# Designing a minibinder against a SnoaL-like domain

A tryptophan, with its broad aromatic ring, sits among valines on the strands of our target, a SnoaL-like domain-containing protein from Verrucomicrobiota. A 68-residue minibinder lays a strand of its own alongside it. Every structure and binding outcome here is computed, not measured.

Target: MMSTEEVAMRLVELCKGTEWKKAVDELYANDIVSVEPHTVGNVPAEVKGIDRVRGKNDWWEKNMEVHDSKVSGPFVAGDTFVVRFDVDATDKNSKERMHTSEVGWWSSEQRKREKGTRSESDGHCRS

Starting binder: VINGPPKYNPQRLKDKLEEKGLKDSNGNPLIQKPPPSSEGQIQVLEVREEDVPKVIEAILEVAREAQQ

Computed backbone of the complex, before any changes:
Amino acid sequence: MMSTEEVAMRLVELCKGTEWKKAVDELYANDIVSVEPHTVGNVPAEVKGIDRVRGKNDWWEKNMEVHDSKVSGPFVAGDTFVVRFDVDATDKNSKERMHTSEVGWWSSEQRKREKGTRSESDGHCRS
Amino acid sequence: VINGPPKYNPQRLKDKLEEKGLKDSNGNPLIQKPPPSSEGQIQVLEVREEDVPKVIEAILEVAREAQQ
Repeated sequence: MMSTEEVAMRLVELCKGTEWKKAVDELYANDIVSVEPHTVGNVPAEVKGIDRVRGKNDWWEKNMEVHDSKVSGPFVAGDTFVVRFDVDATDKNSKERMHTSEVGWWSSEQRKREKGTRSESDGHCRS
Repeated sequence: VINGPPKYNPQRLKDKLEEKGLKDSNGNPLIQKPPPSSEGQIQVLEVREEDVPKVIEAILEVAREAQQ
């Protein structure tokens, strides 16, 4: 069972290595809630569930050409933490190049990711 | 495990950012309207590079308040 600080440091480590998918696989709860400050394209600002988060990451990787990135932190407060991202990327569709600084704020929870828990309904994870 | 944005008072964070004069790169408030629920719903903020340290401190202040 990882502490909040251990979770936060592992996230930063994986993000610095550009292993965003591995970070989601190792660290995110299956019932995670992800909230952006506004709608991005056709994706709602709030999405629930790890598969929808994976979809957002897949979209980003497919549509964005990253020229440089920097990950700073973590900054831990209790069971939450903050990470700073600095990104220089080009949107492949609009050809717009962006230099952005972003701040993410996450909550961690003291539970292991459940592998053996299975709902009889499996319709929630559709490609 | 990471389970989402923290619970916090969303108006408190908005007020603190405004007290510090923090805006996005277009001059808009970083939080243009309150999150839709009483739970903290903001996971990512786009921030001017020079303002990032102040935004982080504001978030940490709100986080510490929420744990009291």

Each round makes replacements in the baseline, the best binder so far. Replaced residues always belong to the binder.

## The binder's strand and the target's Trp105

Do phenylalanine in place of Tyr8 and valine in place of Ile42 strengthen binding? Yes, the prediction improves, and this becomes the baseline. Phe8 keeps tyrosine's contact with the target's Trp105. Ile42 only grazed that residue, whereas Val42 rests against it and forms a backbone hydrogen bond. The smaller side chain may let the strand settle closer.

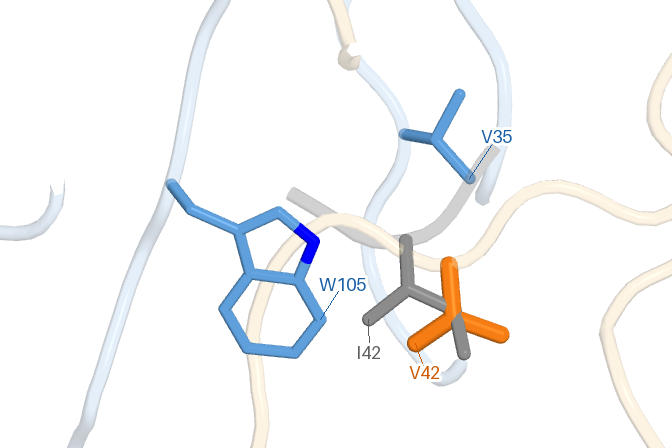
Valine in place of Ile42 near the target's Val35 and Trp105, with the old side chain gray, the new one orange and target residues blue. Only one of the repeated predictions is pictured each time, with dashes for its possible hydrogen bonds; the text follows the consensus of the predictions, so the two can differ.

Are lysine in place of Pro36 and isoleucine in place of Gln43 better, worse or equivalent? Worse, by prediction. Position 36 has no lasting contact either way. Ile43 keeps the backbone pairing with the target's Trp105 but gives up glutamine's hydrogen bond and packing at the target's Val35, and the pose shifts.

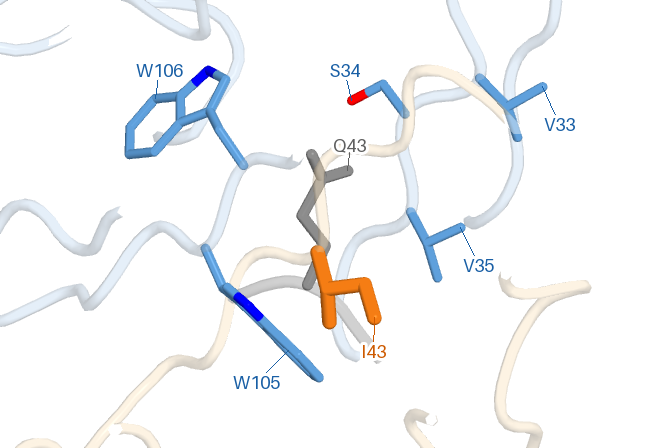
Isoleucine in place of Gln43, with the target's Val35, Trp105 and Trp106.

Is a colleague right that alanine in place of Phe8 and phenylalanine in place of Gln41 weaken binding? No, predicted binding is stronger, and both are carried forward. Ala8 still touches the target's Trp105. Gln41 hardly reached the target, but Phe41 lies against its Val33, Trp105 and Ser107 and pairs with the Ser107 backbone. The ring plausibly covers a largely nonpolar patch.

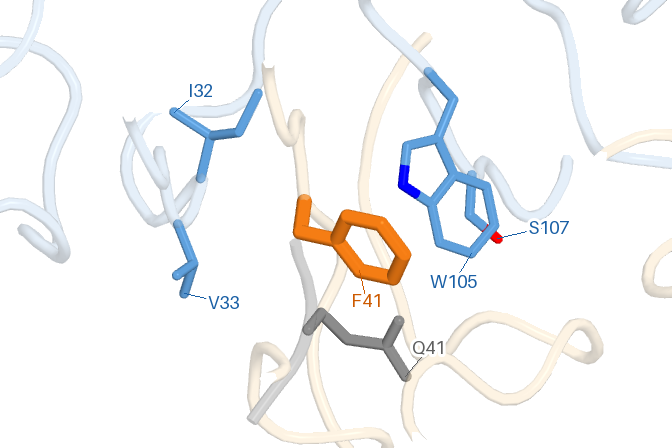
Phenylalanine in place of Gln41 by the target's Val33, Trp105 and Ser107, with the old binder laid onto the new pose.

## The binder's N-terminus and second helix

Do threonine in place of Ile2 and leucine in place of Val52 strengthen binding? No, the prediction stays about the same, so the baseline stands. Thr2 loses all of isoleucine's steady contacts, including the target's Tyr28, Phe81 and Trp106. Leu52 keeps the target's Arg84 and trades Val103 for Ser101. The pose shifts, and a new salt bridge from the binder's Glu49 to Arg84 may compensate.

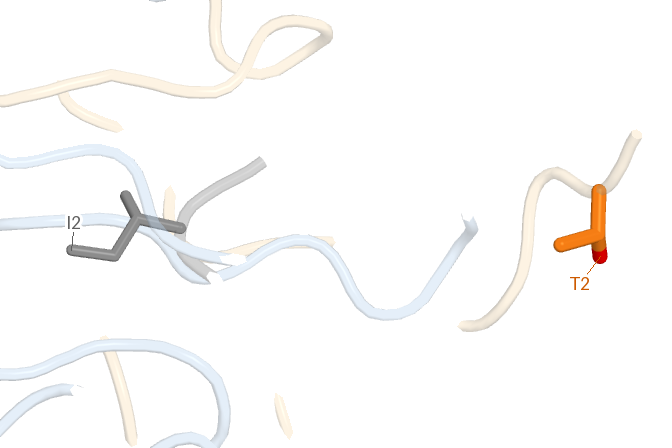
Threonine in place of Ile2, with the old binder laid onto the new pose and no target residue close enough to draw.

How do alanine in place of Val47 and isoleucine in place of Leu60 compare? They make a worse predicted binder. Ile60 keeps the target's Phe75 and adds Ala77. Ala47 retains its backbone bond to the target's Ser101 but no longer reaches Val103, and that lost nonpolar contact may be the cost.

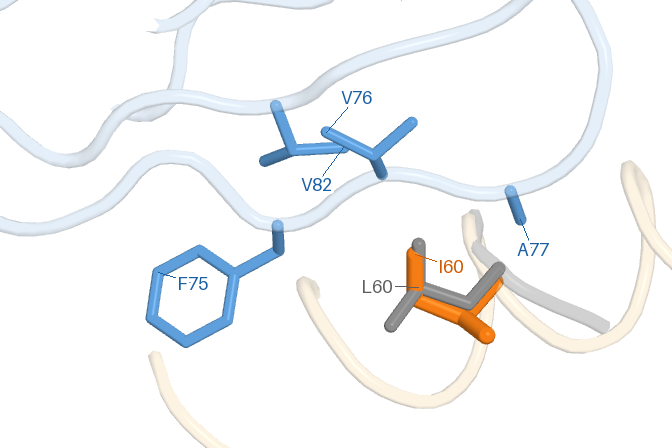
Isoleucine in place of Leu60, near the target's Phe75 and Ala77.

## Along the strand and its approach loop

Would you expect weaker binding from aspartate in place of Ser38, glutamine in place of Glu39 and tyrosine in place of Phe41? The model does. Position 38 stays clear of the target, Gln39 still touches the target's Val33, and Tyr41 keeps phenylalanine's partners. The contacts leave the decline unexplained.

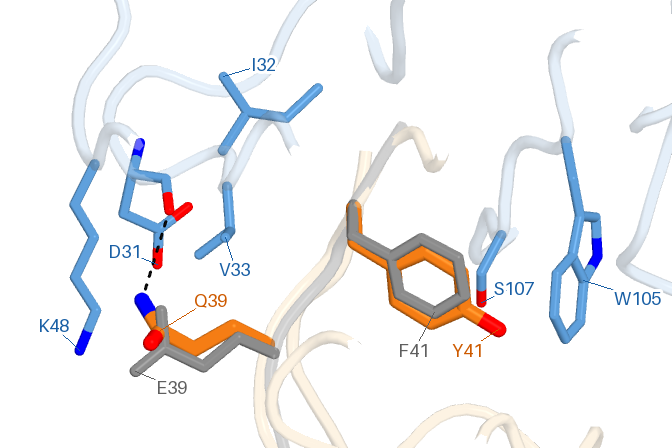
Tyrosine in place of Phe41 and glutamine in place of Glu39, around the target's Val33, Trp105 and Ser107.

Do methionine in place of Glu39 and glutamate in place of Gln43 help? No, modelled binding weakens. Met39 adds the target's Asp31 to its Val33 contact, and Glu43 preserves glutamine's contacts with the target's Val35 and Trp105. No lost contact explains this, though a charge between nonpolar side chains may be costly.

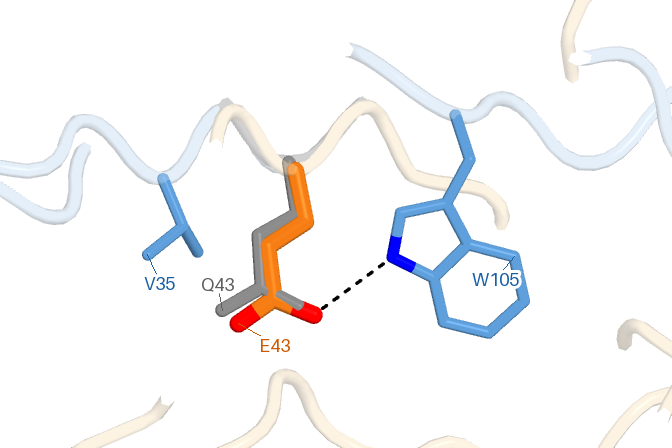
Glutamate in place of Gln43, beside the target's Val35 and Trp105.

What of arginine in place of Ala8 and isoleucine in place of Val42: better, worse or equivalent? The prediction is far worse. Arg8 loses touch with the target's Trp105. Ile42 keeps its backbone bonds to the target's Val33 and Val35 but loses Tyr28. This agrees with the first round's hint that valine fits better, although arginine could be responsible.

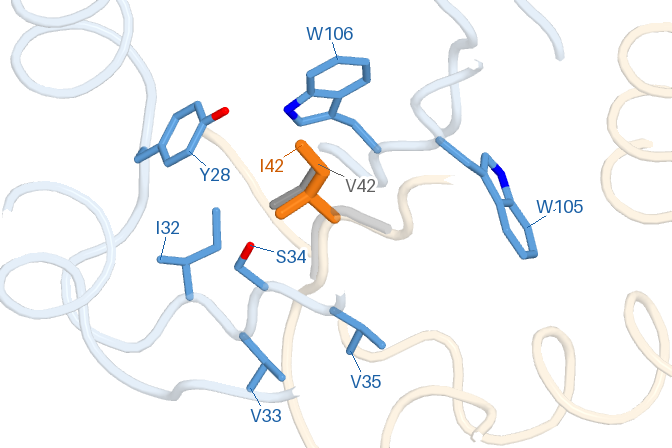
Isoleucine in place of Val42, among the target's Tyr28, Ser34 and Trp106.

Is it true that histidine in place of Lys33 and phenylalanine in place of Glu46 bind more poorly? Yes, according to the prediction. Position 33 only brushes the target either way. Phe46 lies against the target's Pro37, His38 and Glu102, but cannot make glutamate's hydrogen bond to His38. Extra packing may not repay that loss.

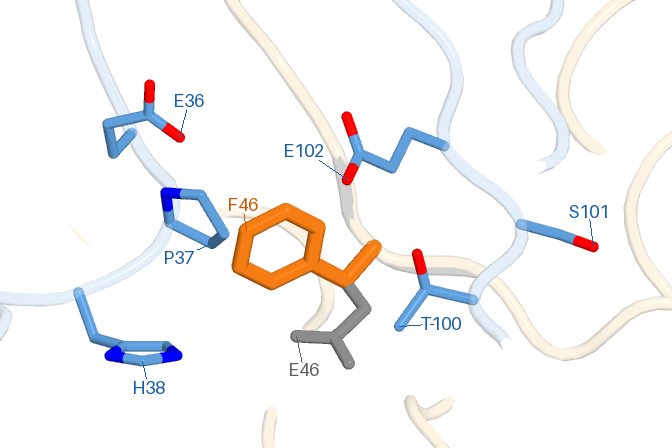
Phenylalanine in place of Glu46, by the target's Pro37, His38 and Glu102.

Do tyrosine in place of Ser37, glutamine in place of Glu39 and tyrosine in place of Phe41 strengthen binding? No, it is predicted to weaken. Position 37 finds no stable partner, and Gln39 stays on the target's Val33. Tyr41 keeps its backbone bond to the target's Ser107 but stops packing against it, perhaps because the hydroxyl fits poorly.

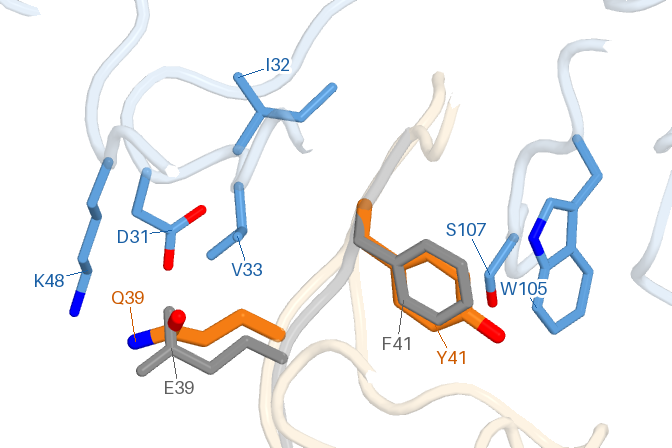
Tyrosine in place of Phe41 and glutamine in place of Glu39, with the target's Val33, Trp105 and Ser107.

## Around the target's Val103

How would you rate histidine in place of Val47 and methionine in place of Ile56? The model rates them far worse. His47 keeps the target's Ser101 and Val103, while Met56 keeps Phe75, Val82 and Val103 and adds Arg84. These contacts do not explain the drop, though compact, branched side chains may fit better here.

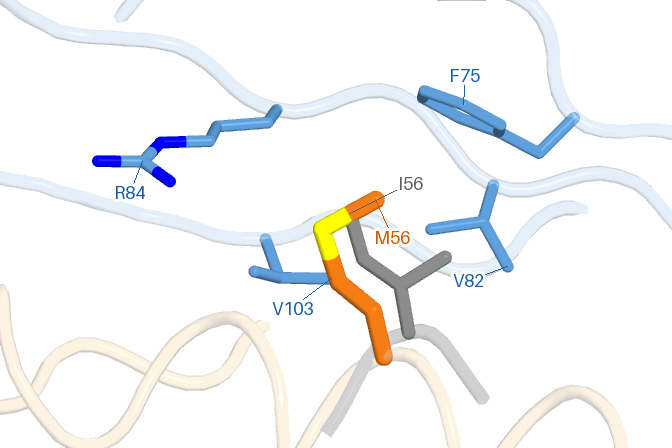
Methionine in place of Ile56, with the target's Phe75, Val82, Arg84 and Val103.

## The target's strands at Val33 and Trp105

Is a colleague right to expect poorer binding from arginine in place of Pro35, aspartate in place of Ser38 and tyrosine in place of Phe41? Yes, predicted binding is far poorer. Arg35 only skims the target's Val35, where proline sat firmly, and Asp38 makes no lasting contact. The pose shifts, and Tyr41 loses the target's Trp105 and Ser107, plausibly loosening the strand.

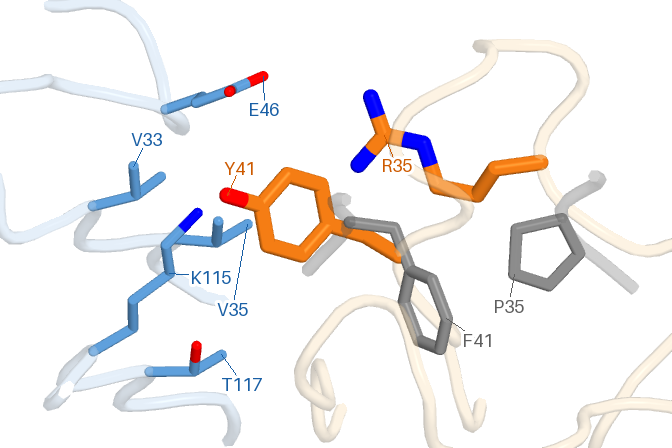
Tyrosine in place of Phe41 and arginine in place of Pro35 near the target's Val33 and Val35, with the old binder laid onto the new pose.

Do leucine in place of Phe41 and isoleucine in place of Leu45 strengthen binding? No, the computed result is far weaker. Both keep their backbone bonds, to the target's Ser107 and Val103 respectively. Leu41, however, loses the ring's packing on the target's Val33, Trp105 and Ser107, which suggests that backbone pairing alone is not enough.

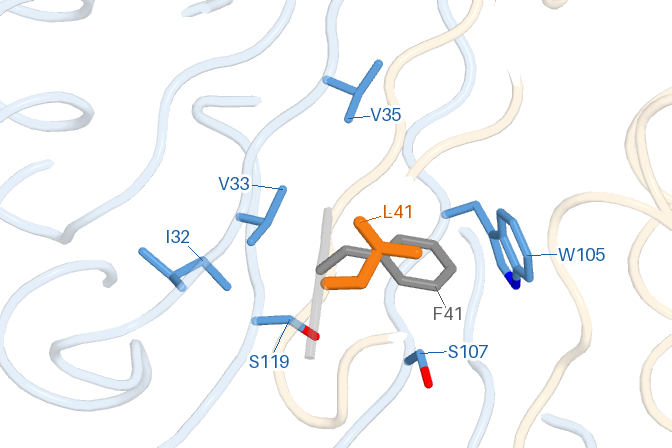
Leucine in place of Phe41, facing the target's Val33, Trp105 and Ser107.

Are aspartate in place of Ser38, proline in place of Gly40 and histidine in place of Val44 better, worse or equivalent? Better, by prediction, and all three join the baseline. In a shifted pose, the formerly free position 38 makes a backbone hydrogen bond to the target's Arg111. Pro40 keeps glycine's bond to the target's Val33 and adds packing on Ala29, Asp31 and Ile32, perhaps also stiffening the loop. His44 trades the target's Pro37 and Glu102 for Glu36, while Ile2's contacts fall away. No single replacement can take the credit.

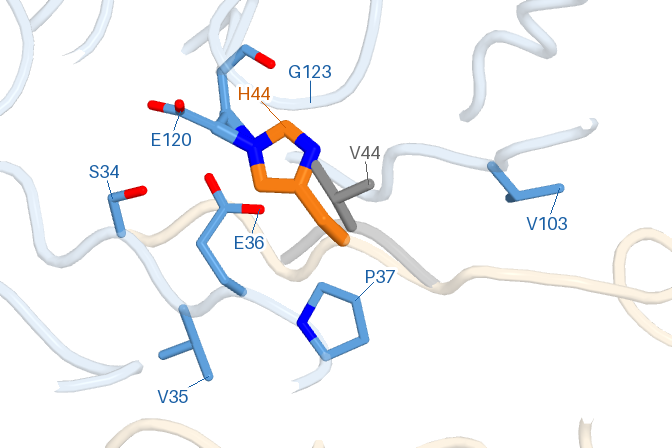
Histidine in place of Val44, beside the target's Val35, Glu36 and Pro37.

Should we expect weaker binding from arginine in place of Glu39, threonine in place of Val42 and valine in place of Leu45? Yes, far weaker in the model. Arg39 swaps one like-charge neighbour, the target's Asp31, for another, Lys48. Thr42 hydrogen-bonds to the target's Trp106 and touches Tyr28 but loses Ile32, possibly being too polar here. The shorter Val45 stops packing on the target's Val103.

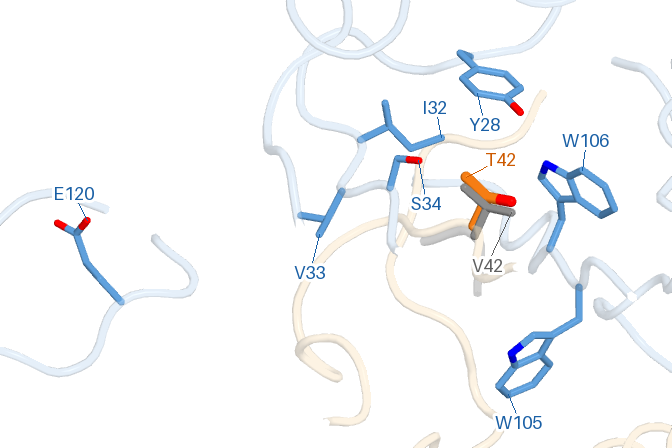
Threonine in place of Val42, among the target's Tyr28, Ile32 and Trp106.

Do tryptophan in place of Pro40, tyrosine in place of Glu46 and asparagine in place of Val47 strengthen binding? No, the prediction is far weaker. Trp40 leaves proline's packing partners for the target's Ser108 and Glu109. Tyr46 gains a hydrogen bond to the target's Glu36, but Asn47 loses backbone pairing with Ser101 and packing on Val103. Both ends of the strand may be less well seated.

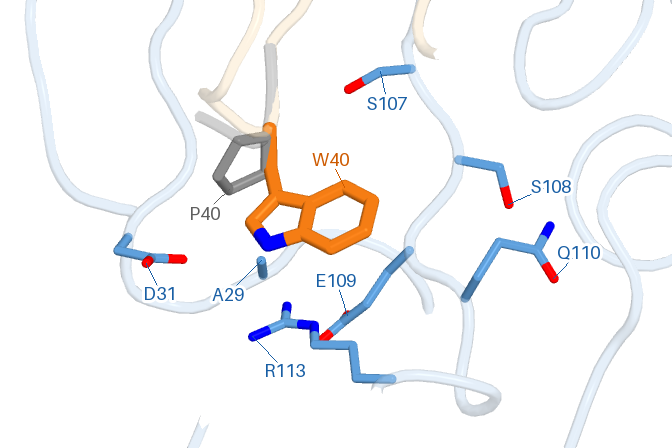
Tryptophan in place of Pro40, with the target's Ala29, Asp31, Ser108 and Glu109.

## The whole interface

The best design comes from round fourteen and is predicted to bind far better than the start, with a confidently modelled interface. It carries Ala8, Asp38, Pro40, Phe41, Val42 and His44.

Final binder: VINGPPKANPQRLKDKLEEKGLKDSNGNPLIQKPPPSDEPFVQHLEVREEDVPKVIEAILEVAREAQQ

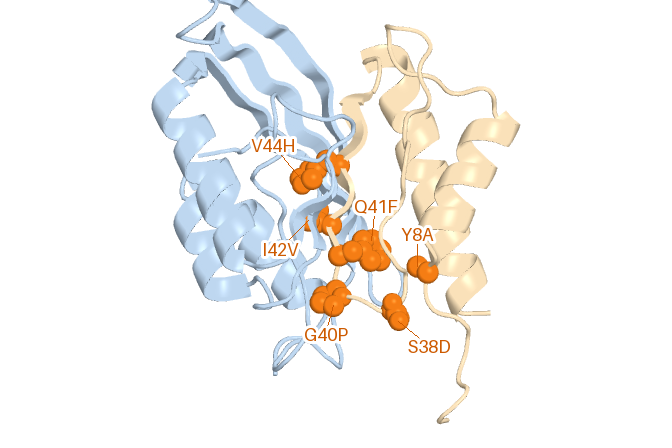
The final complex, with the target pale blue, the binder pale orange and side chains that differ from the start as orange spheres.

The predictions favor a binder whose residues 40 to 47 pair by backbone bonds with the target's Val33 and Val35 on one side and Ser101, Val103, Trp105 and Ser107 on the other. In the binder, they favor proline at 40, phenylalanine at 41 against the target's Trp105, a small nonpolar valine at 42 and neutral, polar glutamine at 43. Leu45 and Val47 cover the target's Val103, while the helix's Ile56, Ile59 and Leu60 supply nonpolar contacts to its Phe75 and Val82.

Since replacements always came in groups, the warnings are tentative. The predictions argue against tyrosine or leucine at 41, a larger or polar residue at 42, an aromatic ring at 46, shrinking 45 or 47, a polar residue at 47, and arginine at 8 or 35.